Nanobody changes against a Thiofilum LprI family protein

The target is a lysozyme inhibitor LprI family protein from Thiofilum: MRILWGGLLWLTLSSYAGAANLNCTEIEKFSDDDSAIDLCLKQANDTLNRNYEQLQKRYKTSREKSTALLNMQIAWLALREAQCDLAGYNAQTKNSLMRTAQRCVVKMTLKRAHELREMP

The starting nanobody, numbered sequentially like the target, is: EVQLVESGGGVVQPGGSLRLSCAASGSTFRVLITAWYRQAPGKQRELVALITSSGYILSADSVKGRFTISRVNAKDTVYLQMNSLRPEDTALYYCYMLKIAGGELKDYWGQGTLVTVSS

In silico complex, binder last:
Amino acid sequence: MRILWGGLLWLTLSSYAGAANLNCTEIEKFSDDDSAIDLCLKQANDTLNRNYEQLQKRYKTSREKSTALLNMQIAWLALREAQCDLAGYNAQTKNSLMRTAQRCVVKMTLKRAHELREMP
Amino acid sequence: EVQLVESGGGVVQPGGSLRLSCAASGSTFRVLITAWYRQAPGKQRELVALITSSGYILSADSVKGRFTISRVNAKDTVYLQMNSLRPEDTALYYCYMLKIAGGELKDYWGQGTLVTVSS
Repeated sequence: MRILWGGLLWLTLSSYAGAANLNCTEIEKFSDDDSAIDLCLKQANDTLNRNYEQLQKRYKTSREKSTALLNMQIAWLALREAQCDLAGYNAQTKNSLMRTAQRCVVKMTLKRAHELREMP
Repeated sequence: EVQLVESGGGVVQPGGSLRLSCAASGSTFRVLITAWYRQAPGKQRELVALITSSGYILSADSVKGRFTISRVNAKDTVYLQMNSLRPEDTALYYCYMLKIAGGELKDYWGQGTLVTVSS
């Protein structure tokens, strides 16, 4: 079962080859594309969740580390929302406020997901 | 100033379901995080689930797959759907809101609604 699942899933997910794909680290290149922004929000948040869950598994045998990890995640989420609220205020127009805030969320989240992967 | 009022608590059997509601009165402008916390007797208050203004959801590991936080688009009401309830879910459940008010980061708490899972 596991070998068949892993093999089949790997093959279907290996369709990453050579096609021009959305690179969410370059979100500013498609800043007026709401569909691209929505896709990148999902991708960034999914990556953050996966890396956070790996830390949860690593620390689950320590109540102290698990508590600190949760507190860290809550604090970081509060920072992200506040910082991107500010970014929205600095948007050039009222019509671009939401898109500017969303791009901020994408960028902060991708950078944070990388930071979580590098944590001991 | 924001005031939070919870409802929907009660007594249920193990395996049962409840839906908690939290109604916000006052401005919900610049709300950053809305959440449910709970406190069982003799325990510290703990996060159950939160939802950010951008729509990101974080849930405690102990409730994943059983509890779902959601909100109405206007951000005036947040819900906690609780399924497959267990005796260890017995607690006072608080609605929580973190927002920027008057240039300050402020938190607001509801009065709490009691959930009792009897077995």

All structures and binding outcomes here are computed predictions, and none has been checked by experiment.

The first mutant puts methionine in place of the binder's Ile33 in CDR1 and arginine in place of Ser53 in CDR2, and the predicted effect on binding is favorable. Met33 rests on target Leu77 and Ala78, as isoleucine does. Arg53 trades serine's hydrogen bonds to target Glu81 for a salt bridge with Asp85. A positive charge plausibly suits this acidic patch, though either change could contribute. This mutant becomes the current lead.

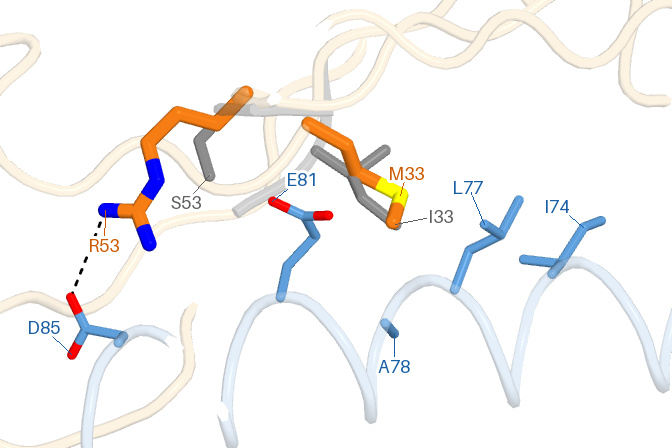
Met33 and Arg53 (orange) replace isoleucine and serine (gray) near target Leu77, Ala78, Glu81 and Asp85 (blue). Throughout, dashed lines are the polar contacts of just the one model drawn; some don't hold up in repeat predictions, and the text doesn't count them.

With serine in place of Asp107 in CDR3, the binder is expected to keep about the same affinity. Neither side chain makes steady contact with the target, which may explain the indifference. The lead keeps Asp107.

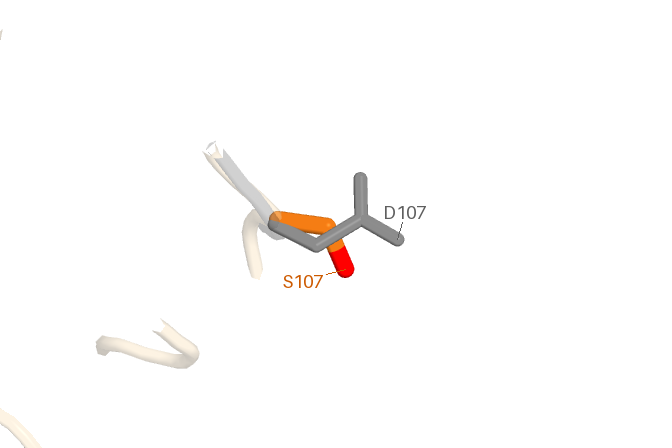
Serine replaces Asp107, with no target residue close enough to show.

A CDR1 mutant with tryptophan in place of Phe29 and valine in place of Arg30 is predicted to bind far less avidly than the current lead. Phe29 only grazes target Tyr89, and tryptophan finds no steady partner. Arg30 forms a salt bridge with target Asp85 and both hydrogen-bonds to and lies against Tyr89, whereas valine just brushes Asp85. Losing the long, charged side chain is the likelier cause, though tryptophan may add to the cost.

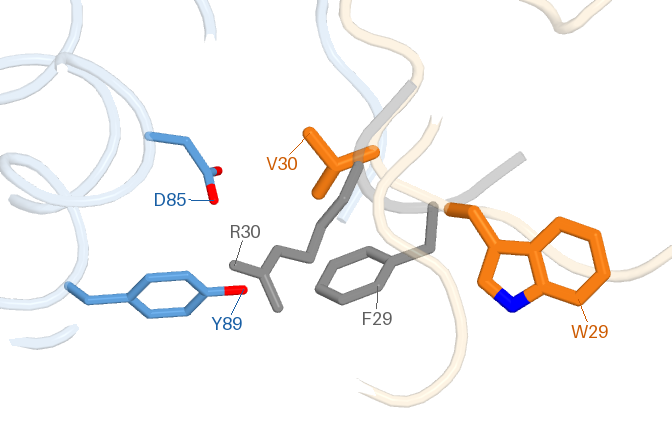
Trp29 and Val30 replace phenylalanine and arginine near target Asp85 and Tyr89.

Carrying serine in place of both Thr34 in CDR1 and Arg53, the binder forms a weaker modelled interaction than the current lead. Position 34 has no steady target contact either way. Ser53 recovers its hydrogen bonds to target Glu81 but gives up the Asp85 salt bridge, and binder Lys64 loses its bridge to target Glu53. This hints that arginine is preferable at 53, although an indirect effect of Ser34 is possible.

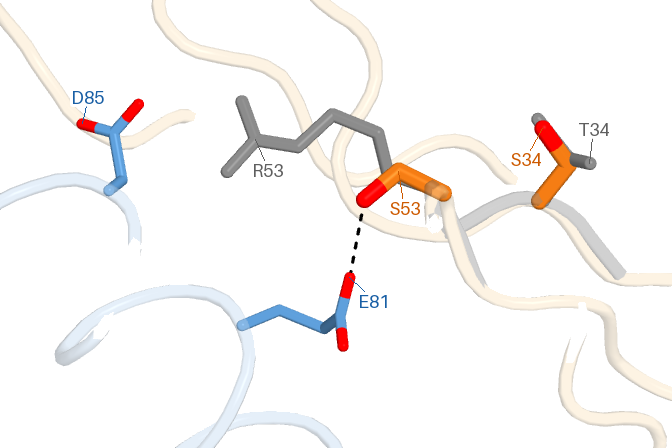
Serines replace Thr34 and Arg53, shown with target Glu81 and Asp85.

Per the model, glycine in place of Arg30 together with serine in place of Arg53 probably impairs recognition of the target. Both salt bridges to target Asp85 disappear, along with the hold on Tyr89, and packing shifts elsewhere. Ser53 again hydrogen-bonds to target Glu81, but this apparently cannot make up for removing both positive charges.

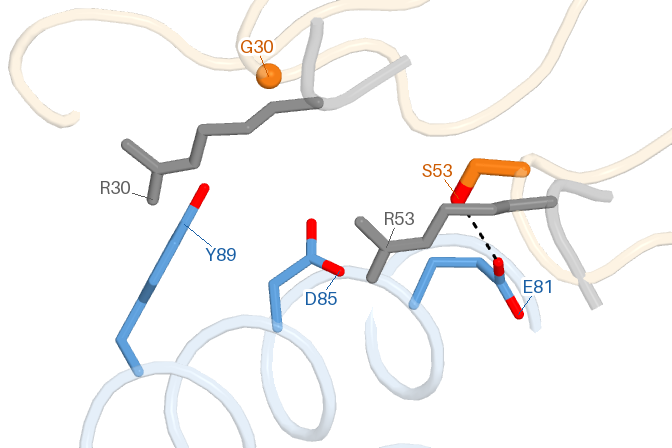
Gly30 and Ser53 replace arginines near target Glu81, Asp85 and Tyr89.

For histidine in place of Arg53 and asparagine in place of Leu58, both in CDR2, the computed verdict is strongly unfavorable. Leu58 nestles against target Tyr52, Leu70, Gln73 and Leu77, a largely nonpolar patch that asparagine leaves for a hydrogen bond to Asn49. His53 makes a backbone hydrogen bond to target Glu81, and neither it nor binder Arg30 bridges to Asp85. Lost packing and lost charge pairing may both matter.

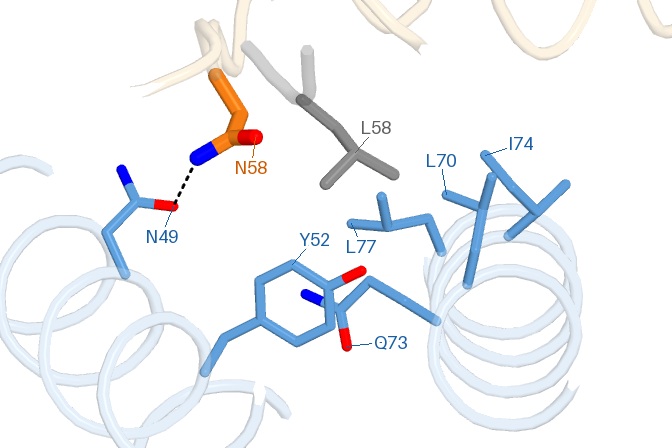
Asparagine replaces Leu58 near target Asn49, Tyr52, Leu70, Gln73 and Leu77.

The mutant with serine in place of Ile100 in CDR3 is predicted to gain affinity. Isoleucine presses a nonpolar side chain against the charged target Asp85, while serine offers it a hydrogen bond. A small hydroxyl group seems the better neighbor for this carboxylate. Ser100 joins Met33 and Arg53 in the current lead.

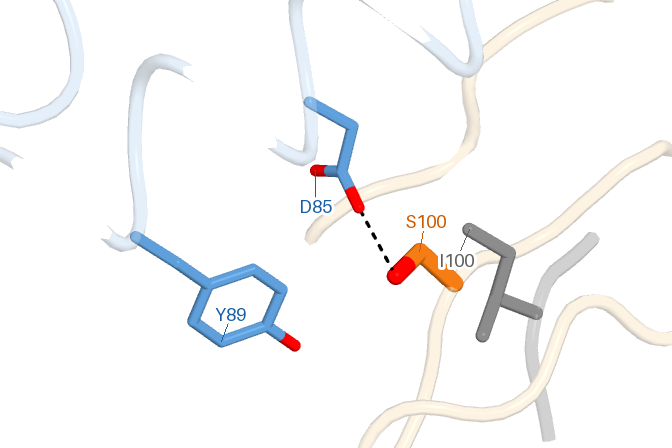
Serine replaces Ile100 near target Asp85 and Tyr89.

With histidine in place of Ser54 and aspartate in place of Gly55 in CDR2, the nanobody is expected to bind more avidly than the current lead. Ser54 hydrogen-bonds to target Asn45 and Arg80. His54 makes a backbone hydrogen bond to Asn45, hydrogen-bonds to Glu81 and lies against Glu81 and Val105, while binder Thr52 gains its own bond to Glu81. Position 55 only skims target Asn45 before and after. The contacts point to the larger, polar ring without isolating it, and both changes enter the lead.

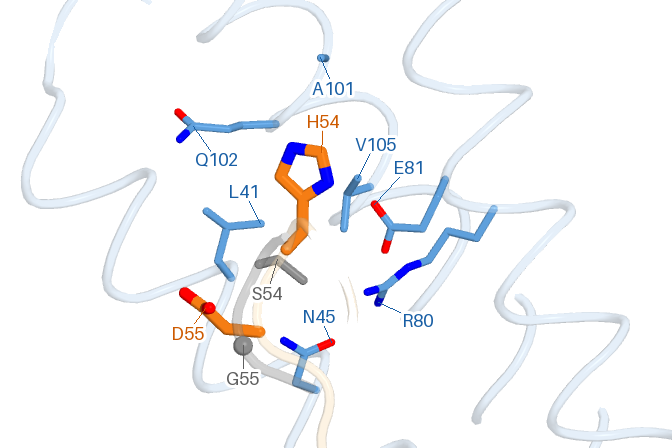
His54 and Asp55 replace serine and glycine near target Asn45, Arg80, Glu81 and Val105.

With isoleucine in place of Tyr56 in CDR2, the modelled interaction is far weaker than that of the current lead. Both side chains contact target Asn45, Leu48, Asn49 and Leu77, but only tyrosine hydrogen-bonds to Asn49 and Gln73. Nonpolar bulk alone appears insufficient on this mixed surface of leucines and amides.

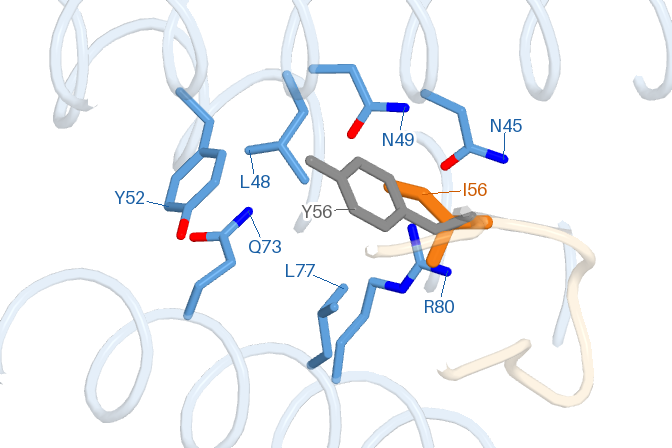
Isoleucine replaces Tyr56 near target Asn45, Leu48, Asn49, Gln73 and Leu77.

Serine in place of the binder's Asp55 is predicted to leave recognition intact. Either residue only skims target Asn45, so the negative charge seems unnecessary, which supports His54 as the source of the earlier gain. Binder Ser100 regains a hydrogen bond to target Asp85 that the current lead no longer shows, without evident benefit. Asp55 stays.

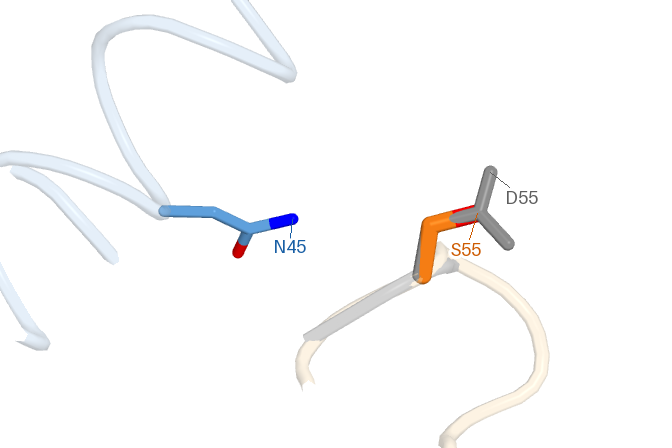
Serine replaces Asp55 beside target Asn45.

For lysine in place of the binder's Arg30, the computed verdict is neutral. Lysine preserves the hydrogen bond and packing with target Tyr89, and adds a salt bridge to Asp85 that Arg30 lacks in the current lead. Either long, positive side chain seems to serve, and arginine is retained.

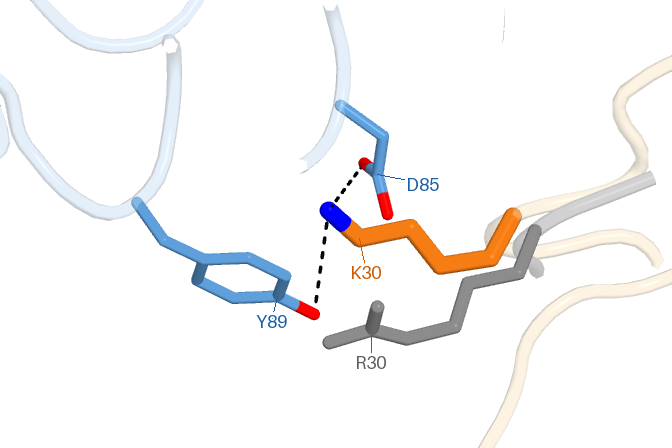
Lysine replaces Arg30 near target Asp85 and Tyr89.

A CDR2 mutant with isoleucine in place of Leu50 and valine in place of Tyr56 is expected to suffer a large loss of affinity. In the lead, Leu50 lightly touches target Ile74 and Leu77, and Tyr56 supplies packing and hydrogen bonds. The mutant cannot be placed reliably on the target, so its contacts offer no explanation. The earlier result with isoleucine at 56 casts suspicion on the valine.

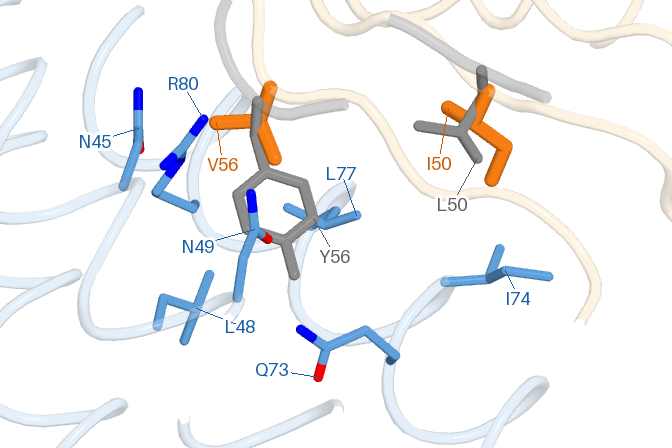
Ile50 and Val56 replace leucine and tyrosine, shown with target Asn49, Gln73, Ile74 and Leu77.

Carrying only isoleucine in place of Leu50, the binder forms a predicted interaction that roughly matches the current lead's. Isoleucine settles against target Ile74, a modest shift between similar nonpolar side chains. This suggests that Val56 causes most of the preceding loss. The lead keeps Leu50.

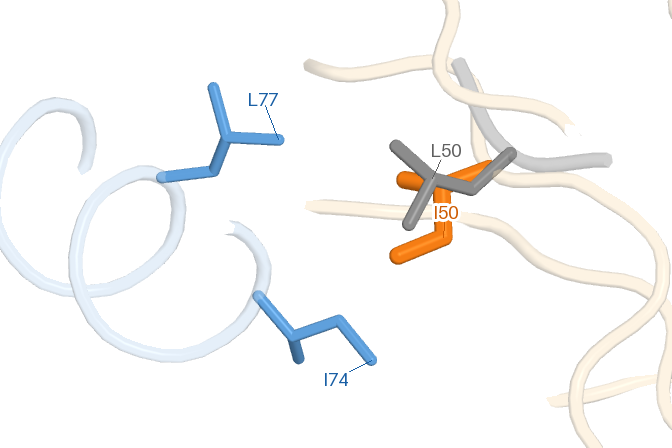
Isoleucine replaces Leu50 near target Ile74 and Leu77.

Per the model, arginine in place of Thr52 in CDR2 and glutamate in place of Arg53 probably impair recognition severely. Thr52 fits against target Leu77 and Glu81 and hydrogen-bonds to Arg80 and Glu81, while Arg53 pairs with Asp85. No trustworthy binding arrangement emerges for the mutant. Crowding at 52 and repulsion between the new glutamate and the acidic patch are plausible but remain conjecture.

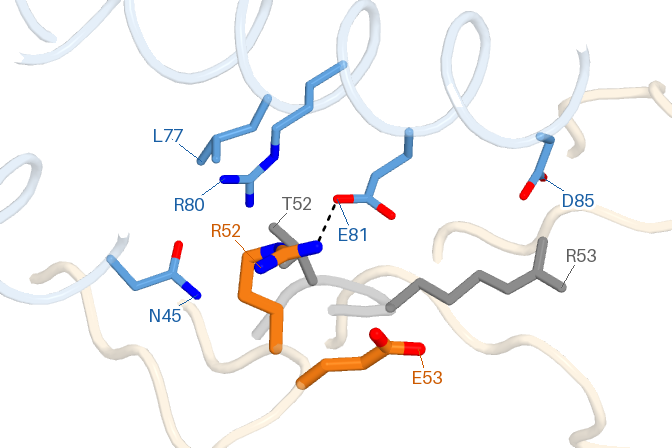
Arg52 and Glu53 replace threonine and arginine, shown with target Leu77, Arg80, Glu81 and Asp85.

With leucine in place of Ser59 in CDR2, the predicted effect on binding is neutral. Serine just reaches target Gln56 and leucine has no lasting contact, so the position appears peripheral. The change is not kept.

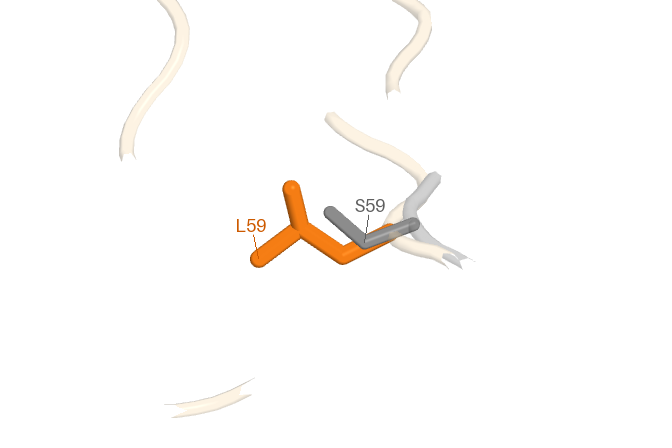
Leucine replaces Ser59, with no target residue near enough to draw.

The mutant with glutamate in place of Leu58 is predicted to lose affinity. Glutamate still lies against target Tyr52 and adds hydrogen bonds to Tyr52 and Gln73, but it drops leucine's contact with Leu70. The new bonds probably do not repay the cost of placing a charge on a largely nonpolar patch.

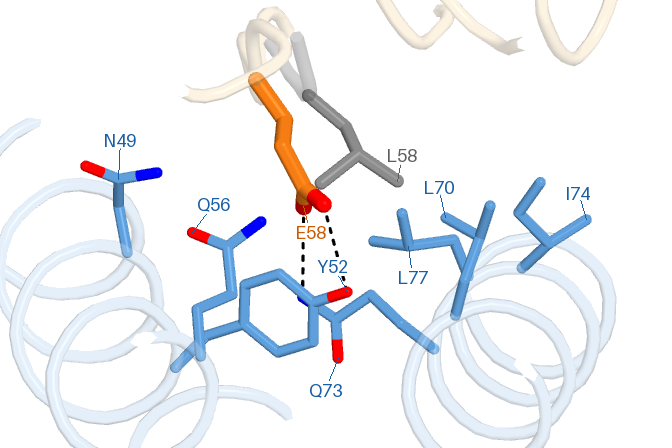
Glutamate replaces Leu58 near target Tyr52, Leu70 and Gln73.

With valine in place of Arg30 and asparagine in place of Tyr56, the nanobody is expected to bind less avidly than the current lead. Val30 loses hold of target Tyr89. Asn56 hydrogen-bonds to target Asn45 and Asn49 and touches Leu77, but misses Leu48 and Gln73. Both changes may cost something, yet the loss is milder than with isoleucine at 56, suggesting that hydrogen bonding preserves part of tyrosine's role.

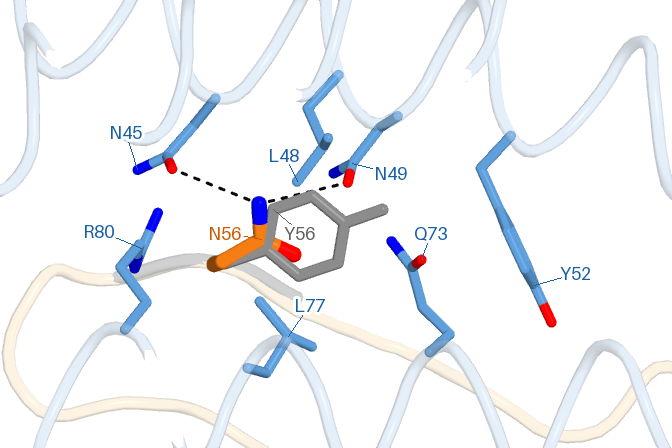
Asparagine replaces Tyr56 near target Asn45, Leu48, Asn49, Gln73 and Leu77.

Carrying asparagine in place of Thr52, the binder forms a much weaker modelled interaction. Asparagine keeps a hydrogen bond to target Glu81 but loses the one to Arg80 and the packing against Leu77 and Glu81. Binder His54 also stops resting on target Glu81 and Val105. Threonine's compact pairing of methyl and hydroxyl groups may both fit this spot and help seat the loop.

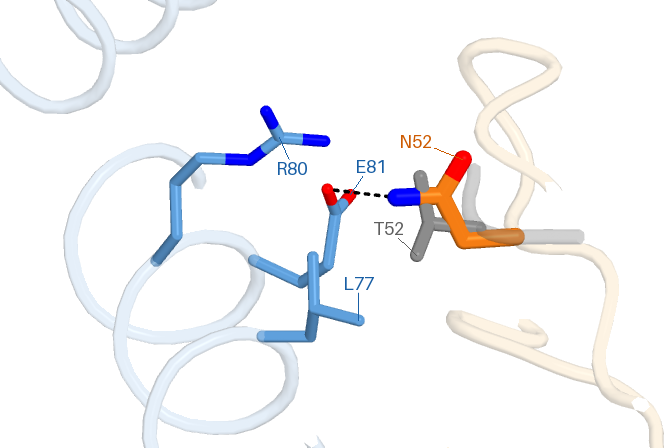
Asparagine replaces Thr52 near target Leu77, Arg80 and Glu81.

Leucine in place of Thr52 with tryptophan in place of Arg53 is predicted to impair recognition greatly. Leucine retains the packing against target Leu77 and Glu81 but cannot make threonine's hydrogen bonds. Tryptophan exchanges the Asp85 salt bridge for contact with target Met98, and binder His54 loses its backbone bond to target Asn45 and its packing against Glu81. Nonpolar contact seems a poor substitute here, though the two changes cannot be separated.

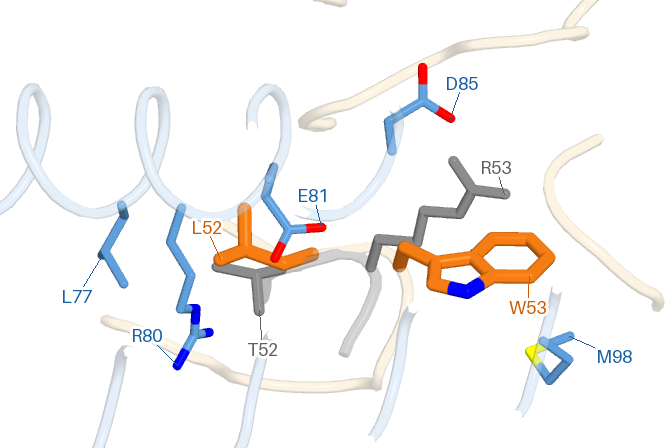
Leu52 and Trp53 replace threonine and arginine near target Leu77, Arg80, Glu81, Asp85 and Met98.

The best design carries Met33, Arg53, His54, Asp55 and Ser100. It has a confidently modelled interface and is predicted to bind far better than the starting nanobody: EVQLVESGGGVVQPGGSLRLSCAASGSTFRVLMTAWYRQAPGKQRELVALITRHDYILSADSVKGRFTISRVNAKDTVYLQMNSLRPEDTALYYCYMLKSAGGELKDYWGQGTLVTVSS

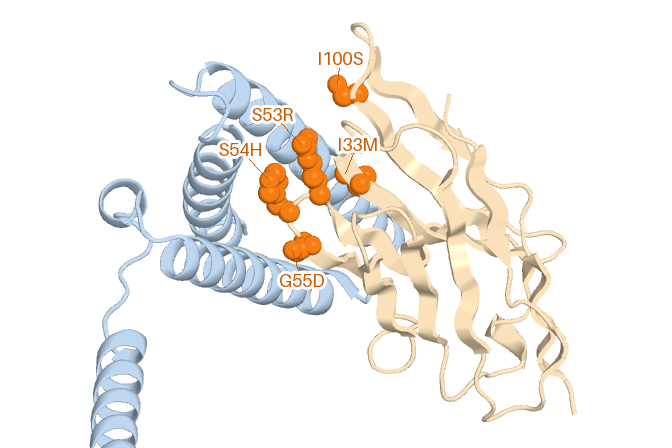
The final complex shows the target in pale blue and the binder in pale orange, with side chains that differ from the start as orange spheres.

The predictions favor a binder that grips this helical surface mainly through CDR2. They favor a compact threonine at 52 against target Leu77, Arg80 and Glu81, and probably a histidine at 54 reaching Glu81 and Val105. Position 56 does best with tyrosine, which packs while hydrogen-bonding to target Asn49 and Gln73, and position 58 with a nonpolar leucine against target Tyr52 and Leu70. Around target Asp85 and Tyr89, the preference is for arginine or lysine at binder position 30, arginine at 53 and serine over isoleucine at 100. Binder Leu32, Met33 and Lys64 add contacts whose separate worth is untested.

The predictions argue against larger residues at 52, purely aliphatic ones at 56, polar or charged ones at 58, and stripping the positive charges from 30 and 53. Positions 50, 55, 59 and 107 tolerate the single changes tried but show no predicted gain from them.